# Shaping a minibinder for a putative restriction endonuclease

The target is a putative restriction endonuclease domain-containing protein from Bacteroidota, and the sequence shown may be just one domain of it. Its site combines one face of a helix, a short stretch of strand and the neighbouring loops.

Target sequence: MATQTLTSLADYFSLLHQSGTKLEYNAGEIVAMAGAQPAHNIIISNVTYRLMDCLMQKGCVLFNSDQLIKIEDCDKYTFPDLVIVCGKPVYEKNAYGLNALLNPEIIVEVLSESTASYDRTEKFDCYRTLPSFREYILISSDKKRVDVHKKLNESEWLTHIYTGKEEYVAIDDCAILLENLYYAVDFPTP

Starting minibinder, 63 residues: LKEEIKRLEKRFFELIREKGNDQYTLNNYRNAKKVVKDDRVFIFLLKVFIKFLEKEIEEQRRR

Predicted complex (target, then binder):
Amino acid sequence: MATQTLTSLADYFSLLHQSGTKLEYNAGEIVAMAGAQPAHNIIISNVTYRLMDCLMQKGCVLFNSDQLIKIEDCDKYTFPDLVIVCGKPVYEKNAYGLNALLNPEIIVEVLSESTASYDRTEKFDCYRTLPSFREYILISSDKKRVDVHKKLNESEWLTHIYTGKEEYVAIDDCAILLENLYYAVDFPTP
Amino acid sequence: LKEEIKRLEKRFFELIREKGNDQYTLNNYRNAKKVVKDDRVFIFLLKVFIKFLEKEIEEQRRR
């Protein structure tokens, strides 16, 4: 493997600020993000709508995809599709006034074909290093499938896979009918 | 410096054409070209966009 040029965190924040481009940082590498597809955007809207009332009654805050989070153990800064914090959000501000969230509890990612493997493996491993992180929800955008991973303890996670149109997906004990997550979603044809 | 930008821009647009329409990435490039004043920073950002496009095209080919 060829040696890659590593970029400082200060250079990342400067580039993010100067360019107005949503960029992620991964241990010295700056990574551009794909544009959201219609299915992705509709799913996020459906999830947000269906969760909002339940989570607000619990005192939780929902963040959209413009909230940067910091994962210190992976030297990573990323923009998840949806982030939920039920305790008090804790931030770290950079030199340009951008706040990175430190204590995400629940992260929702809408999968694309190009990111599904990474989101299921390496990204999940990084999120698990956050002490606050306790639920990971992976929503497929090419078929009706939701994977919910819940932390049981420091070494055990329980996975539920939902595919039935009459099943209820549980996110922090907020129940969402699977069919409603996919309201108005058109799947790509093979 | 300016020649490297031209070379990288040629590669960028080749990749945009090969991927098909990626209006989001194209808009990010256009905005960066307008607002980023330091050529070294712009070269670096161009390389970031190119790497992203190469990765996306490779994923498309694996399907």

The target's helix presents Asp11, Ser14, Leu15, Gln18 and Ser19, and its strand Glu29 and Ile30. Its loops add Gln4, Thr7, Thr21, Leu23 and Ala32 through Gly35. All structures and outcomes here are computed from models of the interface, not measured. Each round edits the reference, meaning the best design so far.

## The target's helix and adjoining loop

Asn28, in the binder's second helix, rests against target Thr21. What does N28H do?

It ranks far worse than the starting design, and the model cannot place the binder reliably. The imidazole ring may fit poorly where a small amide sat.

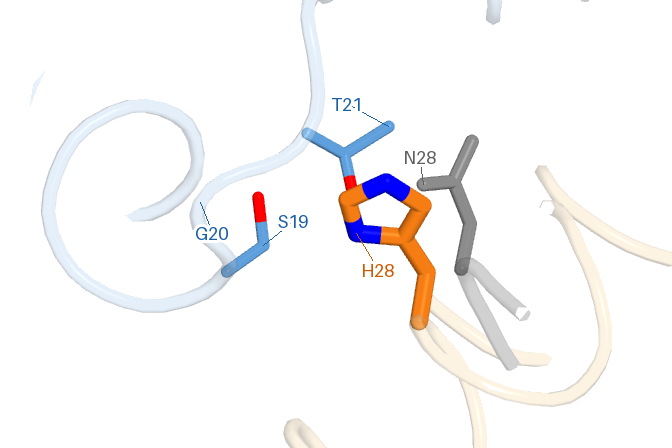
N28H beside target Ser19, Gly20 and Thr21, with the old side chain gray, the new one orange and target residues blue. Here and below, any dashes link polar atoms that lie close in one sampled model; only those that persist from model to model count as bonds in the text.

Leu45, in the binder's third helix, touches target Leu15. How does L45R fare?

The edit is predicted to destabilize the complex greatly, and no dependable arrangement emerges. Burying a charge against a leucine is the likely cost.

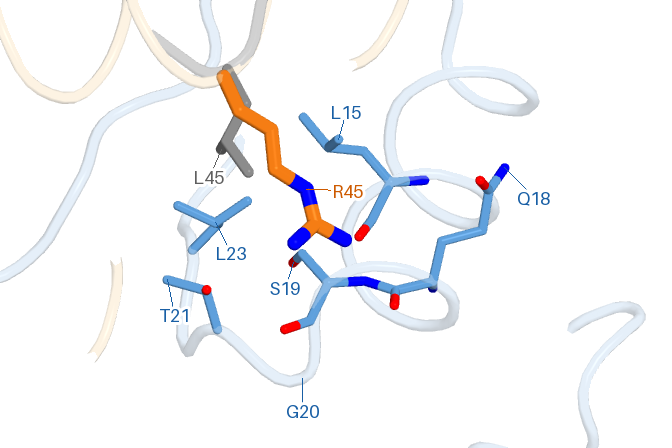
L45R, overlaid on the reference's pose, near target Leu15, Ser19 and Leu23.

What if binder Asn28, next to target Thr21, takes the edit N28T?

This too ranks far worse, with the binder's placement uncertain. Threonine is small, so bulk alone cannot explain both results here; asparagine's particular shape or polarity may matter.

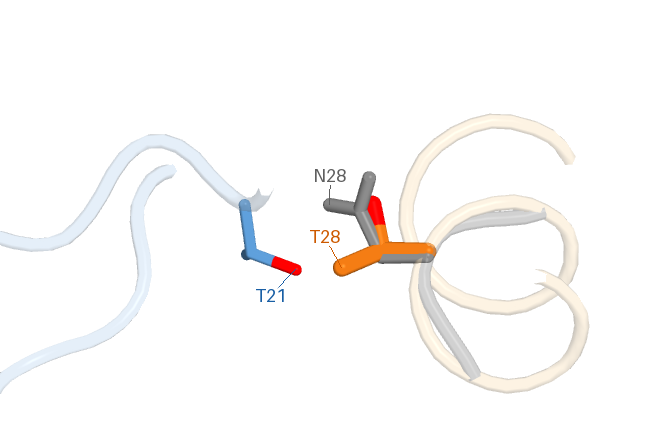
N28T, overlaid on the reference's pose, beside target Thr21.

Binder Phe44, in the third helix, lies against target Thr7, Leu15 and Ile30. What follows from F44I?

The variant is superior by the score and becomes the reference. Ile44 only grazes Leu15, but binder Leu45 now reaches target Leu23. Removing the ring may let the helix settle more favorably.

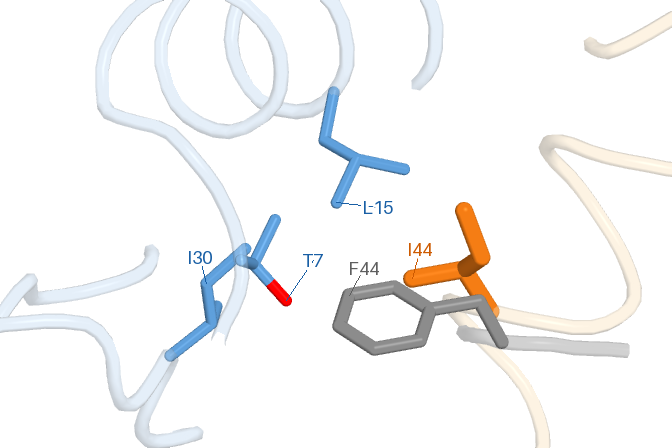
F44I among target Thr7, Leu15 and Ile30.

## The binder's tail and connecting loop

The binder's terminal Arg63 forms a salt bridge with target Glu113. What is the effect of R63L?

The ranking is essentially unchanged, and the reference stays. Leu63 leans on Glu113 without pairing charges, suggesting that this peripheral bridge contributes little.

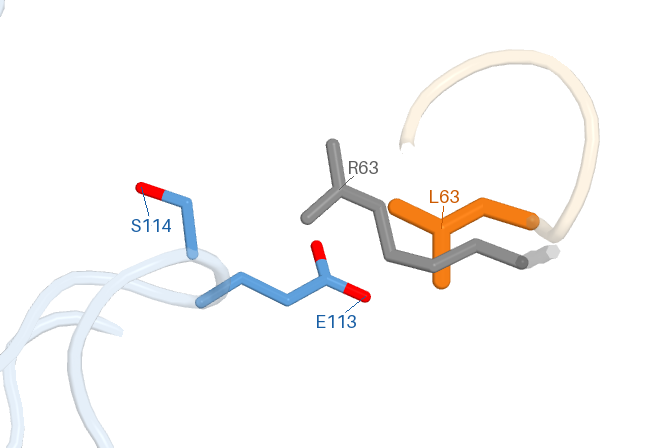
R63L near target Glu113 and Ser114.

Val36, in the loop between the binder's second and third helices, contacts target Gln18 and Ser19. How does V36M compare?

It is predicted to strengthen binding and is carried forward. Met36 keeps both partners, while binder Ile44 gains target Asp11 and binder Val35 loses Ser19. The longer, flexible side chain may conform better to the end of the target's helix.

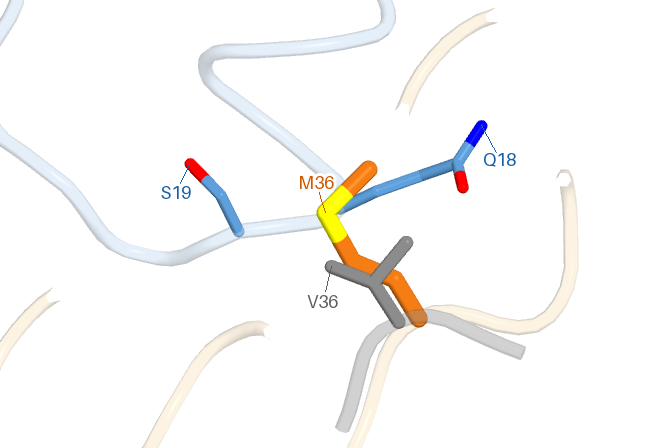
V36M beside target Gln18 and Ser19.

Binder Lys37, in that loop, brushes target Gln18, and Val41, in the third helix, touches target Leu15. What do K37Q and V41N do together?

They rank about level with the reference and are not kept. Gln37 has no lasting contact, Asn41 hydrogen-bonds to target Ser14 and Gln18, and binder Ile44 loses Asp11. The new hydrogen bonds may merely offset lost packing.

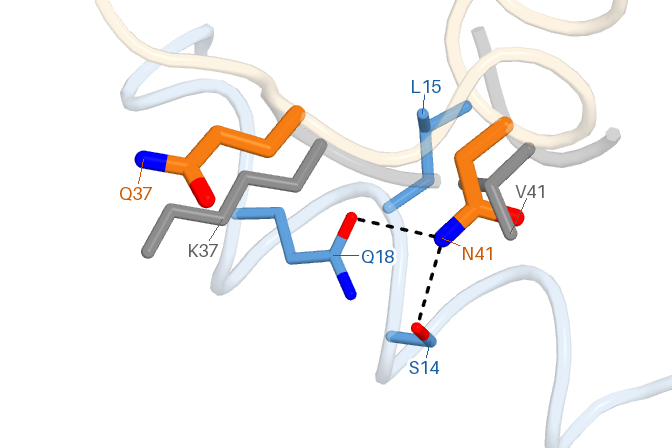
K37Q and V41N near target Ser14, Leu15 and Gln18.

## Along the binder's third helix

Binder Phe52 covers target Ala32, Met33 and Ala34. Where does F52Q rank?

It ranks worse. Gln52 retains only Ala32, probably because a polar amide cannot replace a broad ring lying across this loop.

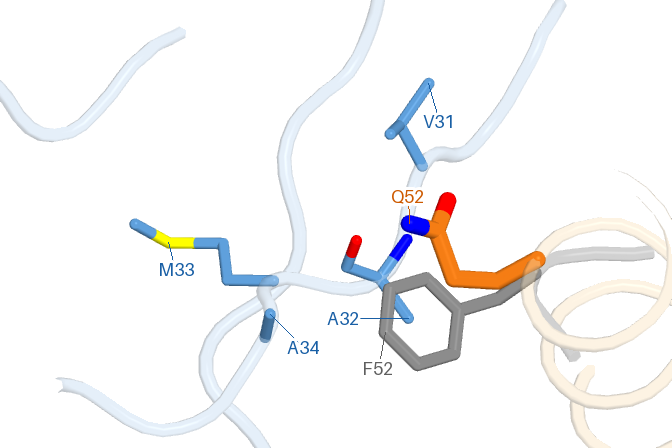
F52Q against target Val31 through Ala34.

Binder Val41 touches target Leu15, and binder Leu45 touches Leu15 and Leu23. What comes of V41I with L45F?

The pair is predicted to stabilize the complex, and both edits join the reference. Ile41 contacts target Asp11, Ser14, Leu15 and Gln18, Phe45 meets Leu15 and Ser19, and binder Phe49 picks up Leu23. Larger nonpolar side chains plausibly fill the space around Leu15, though neither edit can be credited alone.

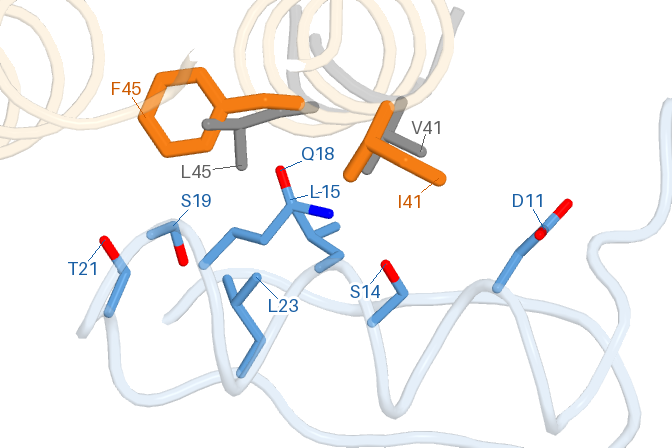
V41I and L45F with target Asp11, Ser14, Leu15, Gln18, Ser19 and Leu23.

Binder Met36 lies against target Gln18 and Ser19, and binder Val48, midway along the third helix, against target Ile30 and Ala32. How do M36N and V48Y fare?

They are far inferior by the score. Asn36 scarcely reaches Gln18. Tyr48 hydrogen-bonds to target Thr7 and the backbone of Thr5 and Gly28, and presses against Thr7, Glu29 and Ile30. The binder's own Ala32 gains target Ser19, but its Asn31 loses a hydrogen bond to that serine's backbone, and its Ile44 loses Thr7. The new contacts apparently fail to repay the disturbed fit, and either edit could be responsible.

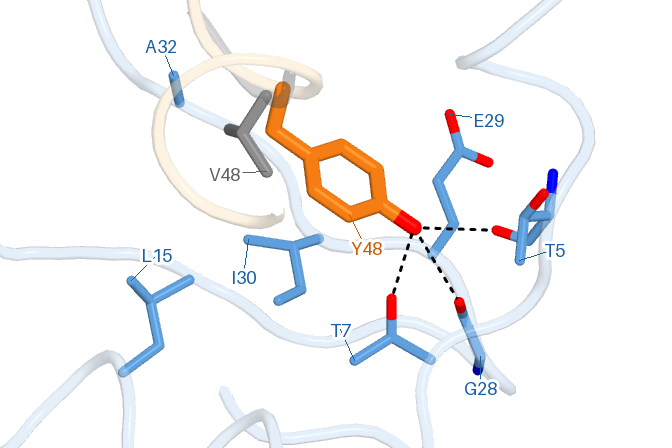
V48Y among target Thr5, Thr7, Gly28, Glu29 and Ile30.

What happens when binder Val48, on target Ile30 and Ala32, is edited alone to give V48E?

Binding is predicted to weaken sharply. Glu48 holds only Ile30, and binder Ile44 loses target Thr7. A carboxylate probably pays heavily for shedding water on this nonpolar patch.

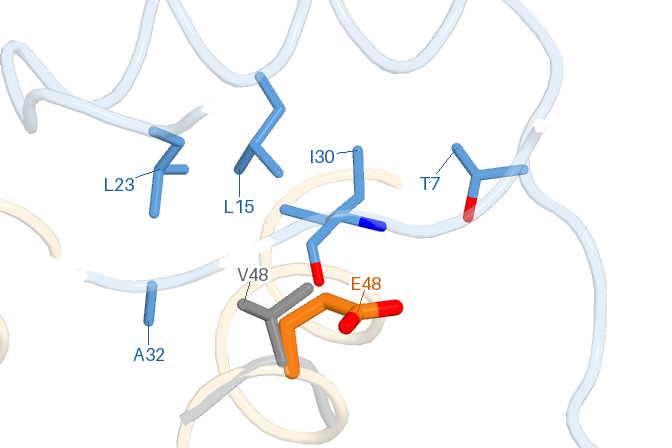
V48E near target Thr7, Ile30 and Ala32.

Binder Phe52 still spans target Ala32 through Ala34. What does F52M do?

The variant is inferior by the score. Met52 reaches only Ala32, as glutamine did, which suggests that the ring's shape matters beyond its nonpolar character.

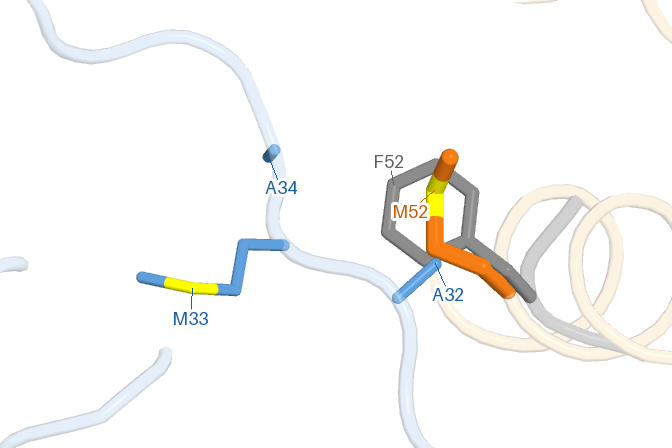
F52M beside target Ala32, Met33 and Ala34.

## Around target Leu15 and Gln18

Binder Asp38, in the connecting loop, skims target Gln18, while binder Phe45 sits on target Leu15 and Ser19. What results from D38N with F45K?

The pair ranks far worse and yields no trustworthy placement. Lysine is the likelier cause, since it echoes the earlier arginine at position 45, but the edits are not separated.

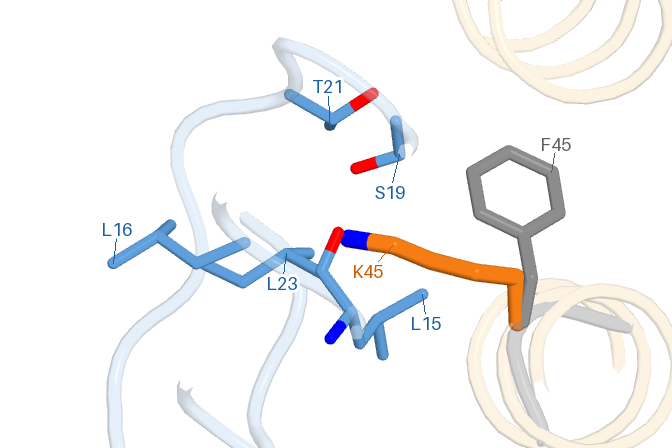
F45K, overlaid on the reference's pose, near target Leu15, Ser19 and Leu23.

Given binder Asp38's faint contact with target Gln18, how does D38L compare?

It is predicted to destabilize the complex. Leu38 settles against Gln18 and binder Met36 gains target Leu15, but binder Ile41 loses Gln18. The leucine may displace a more useful contact, or remove an aspartate that caps the third helix.

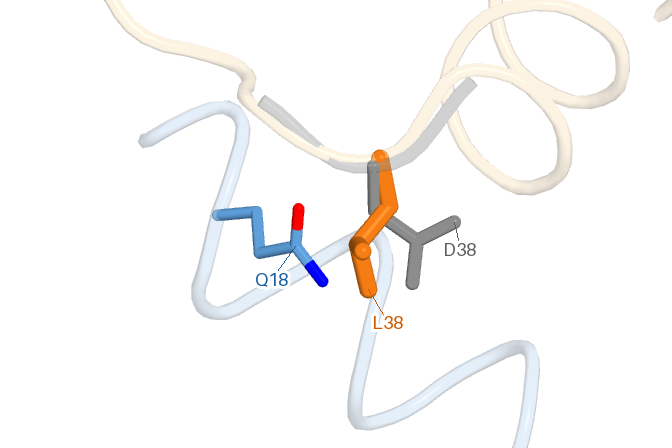
D38L beside target Gln18.

## The target's strand and flanking loops

In the binder's third helix, Ile44 touches target Thr7 and Asp11, and Phe49 touches target Thr21, Leu23 and Ala32. Where do I44V and F49W leave the design?

It ranks far worse than the reference. Val44 makes only glancing contact with Thr7, Leu15 and Ile30. Trp49 keeps Leu23 and Ala32 but loses Thr21, while binder Met36 gains Leu15. Valine may be too short, tryptophan too large, or both.

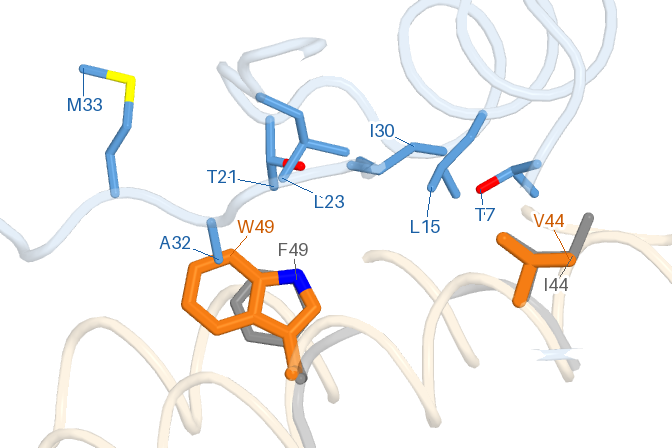
I44V and F49W among target Thr7, Leu15, Thr21, Leu23, Ile30 and Ala32.

Binder Val48 meets target Ile30 and Ala32, and its neighbour Phe49 meets Thr21, Leu23 and Ala32. What about V48R with F49W?

A large weakening of binding is predicted, with no well-defined complex. Charge and added bulk could each disrupt this mostly nonpolar patch, and their shares are unknown.

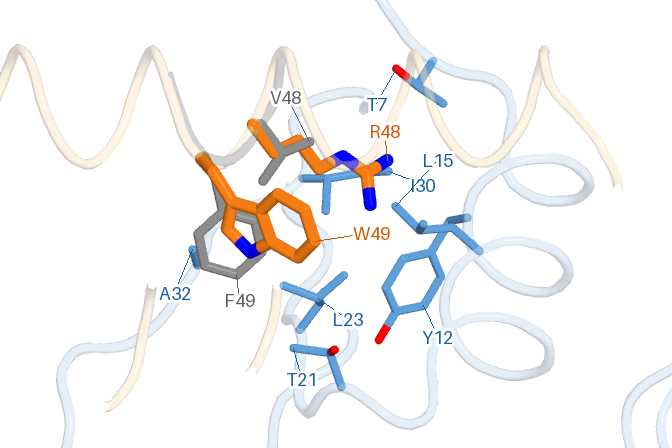
V48R and F49W, overlaid on the reference's pose, near target Thr21, Leu23, Ile30 and Ala32.

Binder Val48 and Phe52 together cover target Ile30 and Ala32 through Ala34. How does V48L with F52D fare?

This variant is far inferior by the score, and its position on the target is unresolved. Trading the ring for a short, charged aspartate is a plausible cause; leucine's own effect cannot be read from the pair.

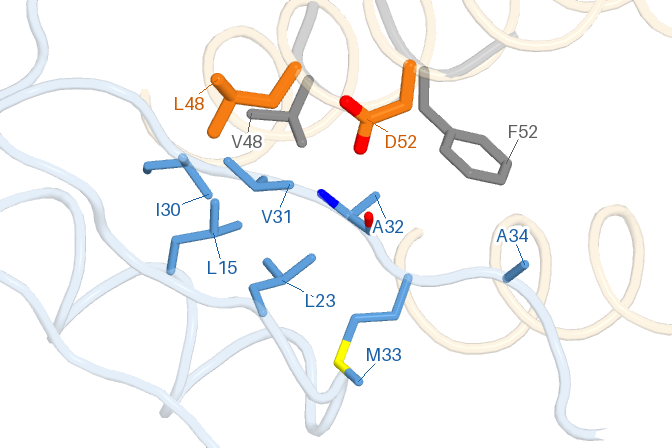
V48L and F52D, overlaid on the reference's pose, near target Ile30 through Ala34.

Binder Phe52 lies across target Ala32, Met33 and Ala34. What does F52Q do now that the reference carries Ile41 and Phe45?

It again ranks worse. Gln52 keeps only Ala32, and binder Asn28 loses target Thr21. The packing added around Leu15 does not seem to make the ring dispensable.

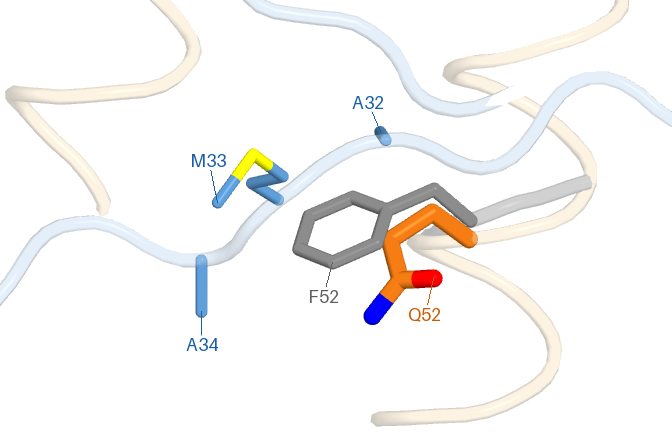
F52Q beside target Ala32, Met33 and Ala34.

## The whole interface

The best design carries V36M, V41I, F44I and L45F. It ranks far better than the start, and its interface is predicted with confidence.

Final sequence: LKEEIKRLEKRFFELIREKGNDQYTLNNYRNAKKVMKDDRIFIIFLKVFIKFLEKEIEEQRRR

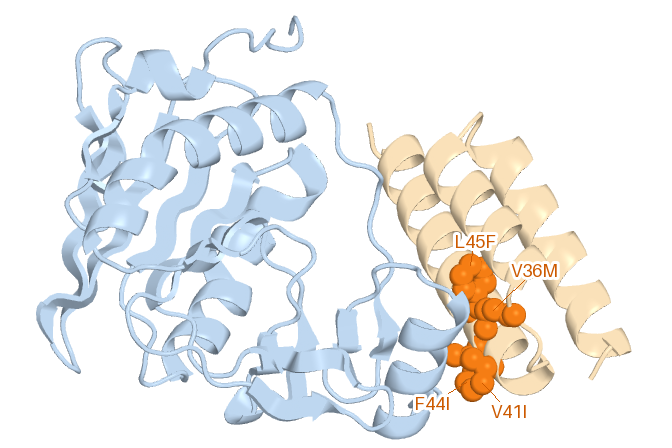
The final complex, with the target pale blue, the binder pale orange and side chains that differ from the start as orange spheres.

The predictions favor a closely fitted nonpolar face on the binder's third helix. Ile41 and Phe45 cover target Leu15, while isoleucine is preferred to phenylalanine at position 44, beside target Thr7 and Asp11. Compact Val48 sits on target Ile30 and Ala32, Phe49 reaches Thr21, Leu23 and Ala32, and the ring of Phe52 spans Ala32 through Ala34.

At the rim, they favor binder Met36 against target Gln18 and Ser19, and binder Asn28 against Thr21, with aspartate preferred to leucine at binder position 38. The model also has binder Tyr24 on target Ala34 and Gly35, binder Asn31 hydrogen-bonded to the Ser19 backbone, and salt bridges from binder Arg40 and Lys51 to target Asp11 and Glu29, respectively, though no round edits these positions.

The predictions disfavor charge at binder positions 45 and 48, loss of the ring at 52, and histidine or threonine at 28. Tyrosine at 48 and tryptophan at 49 are suspect too, although each appears only alongside another edit.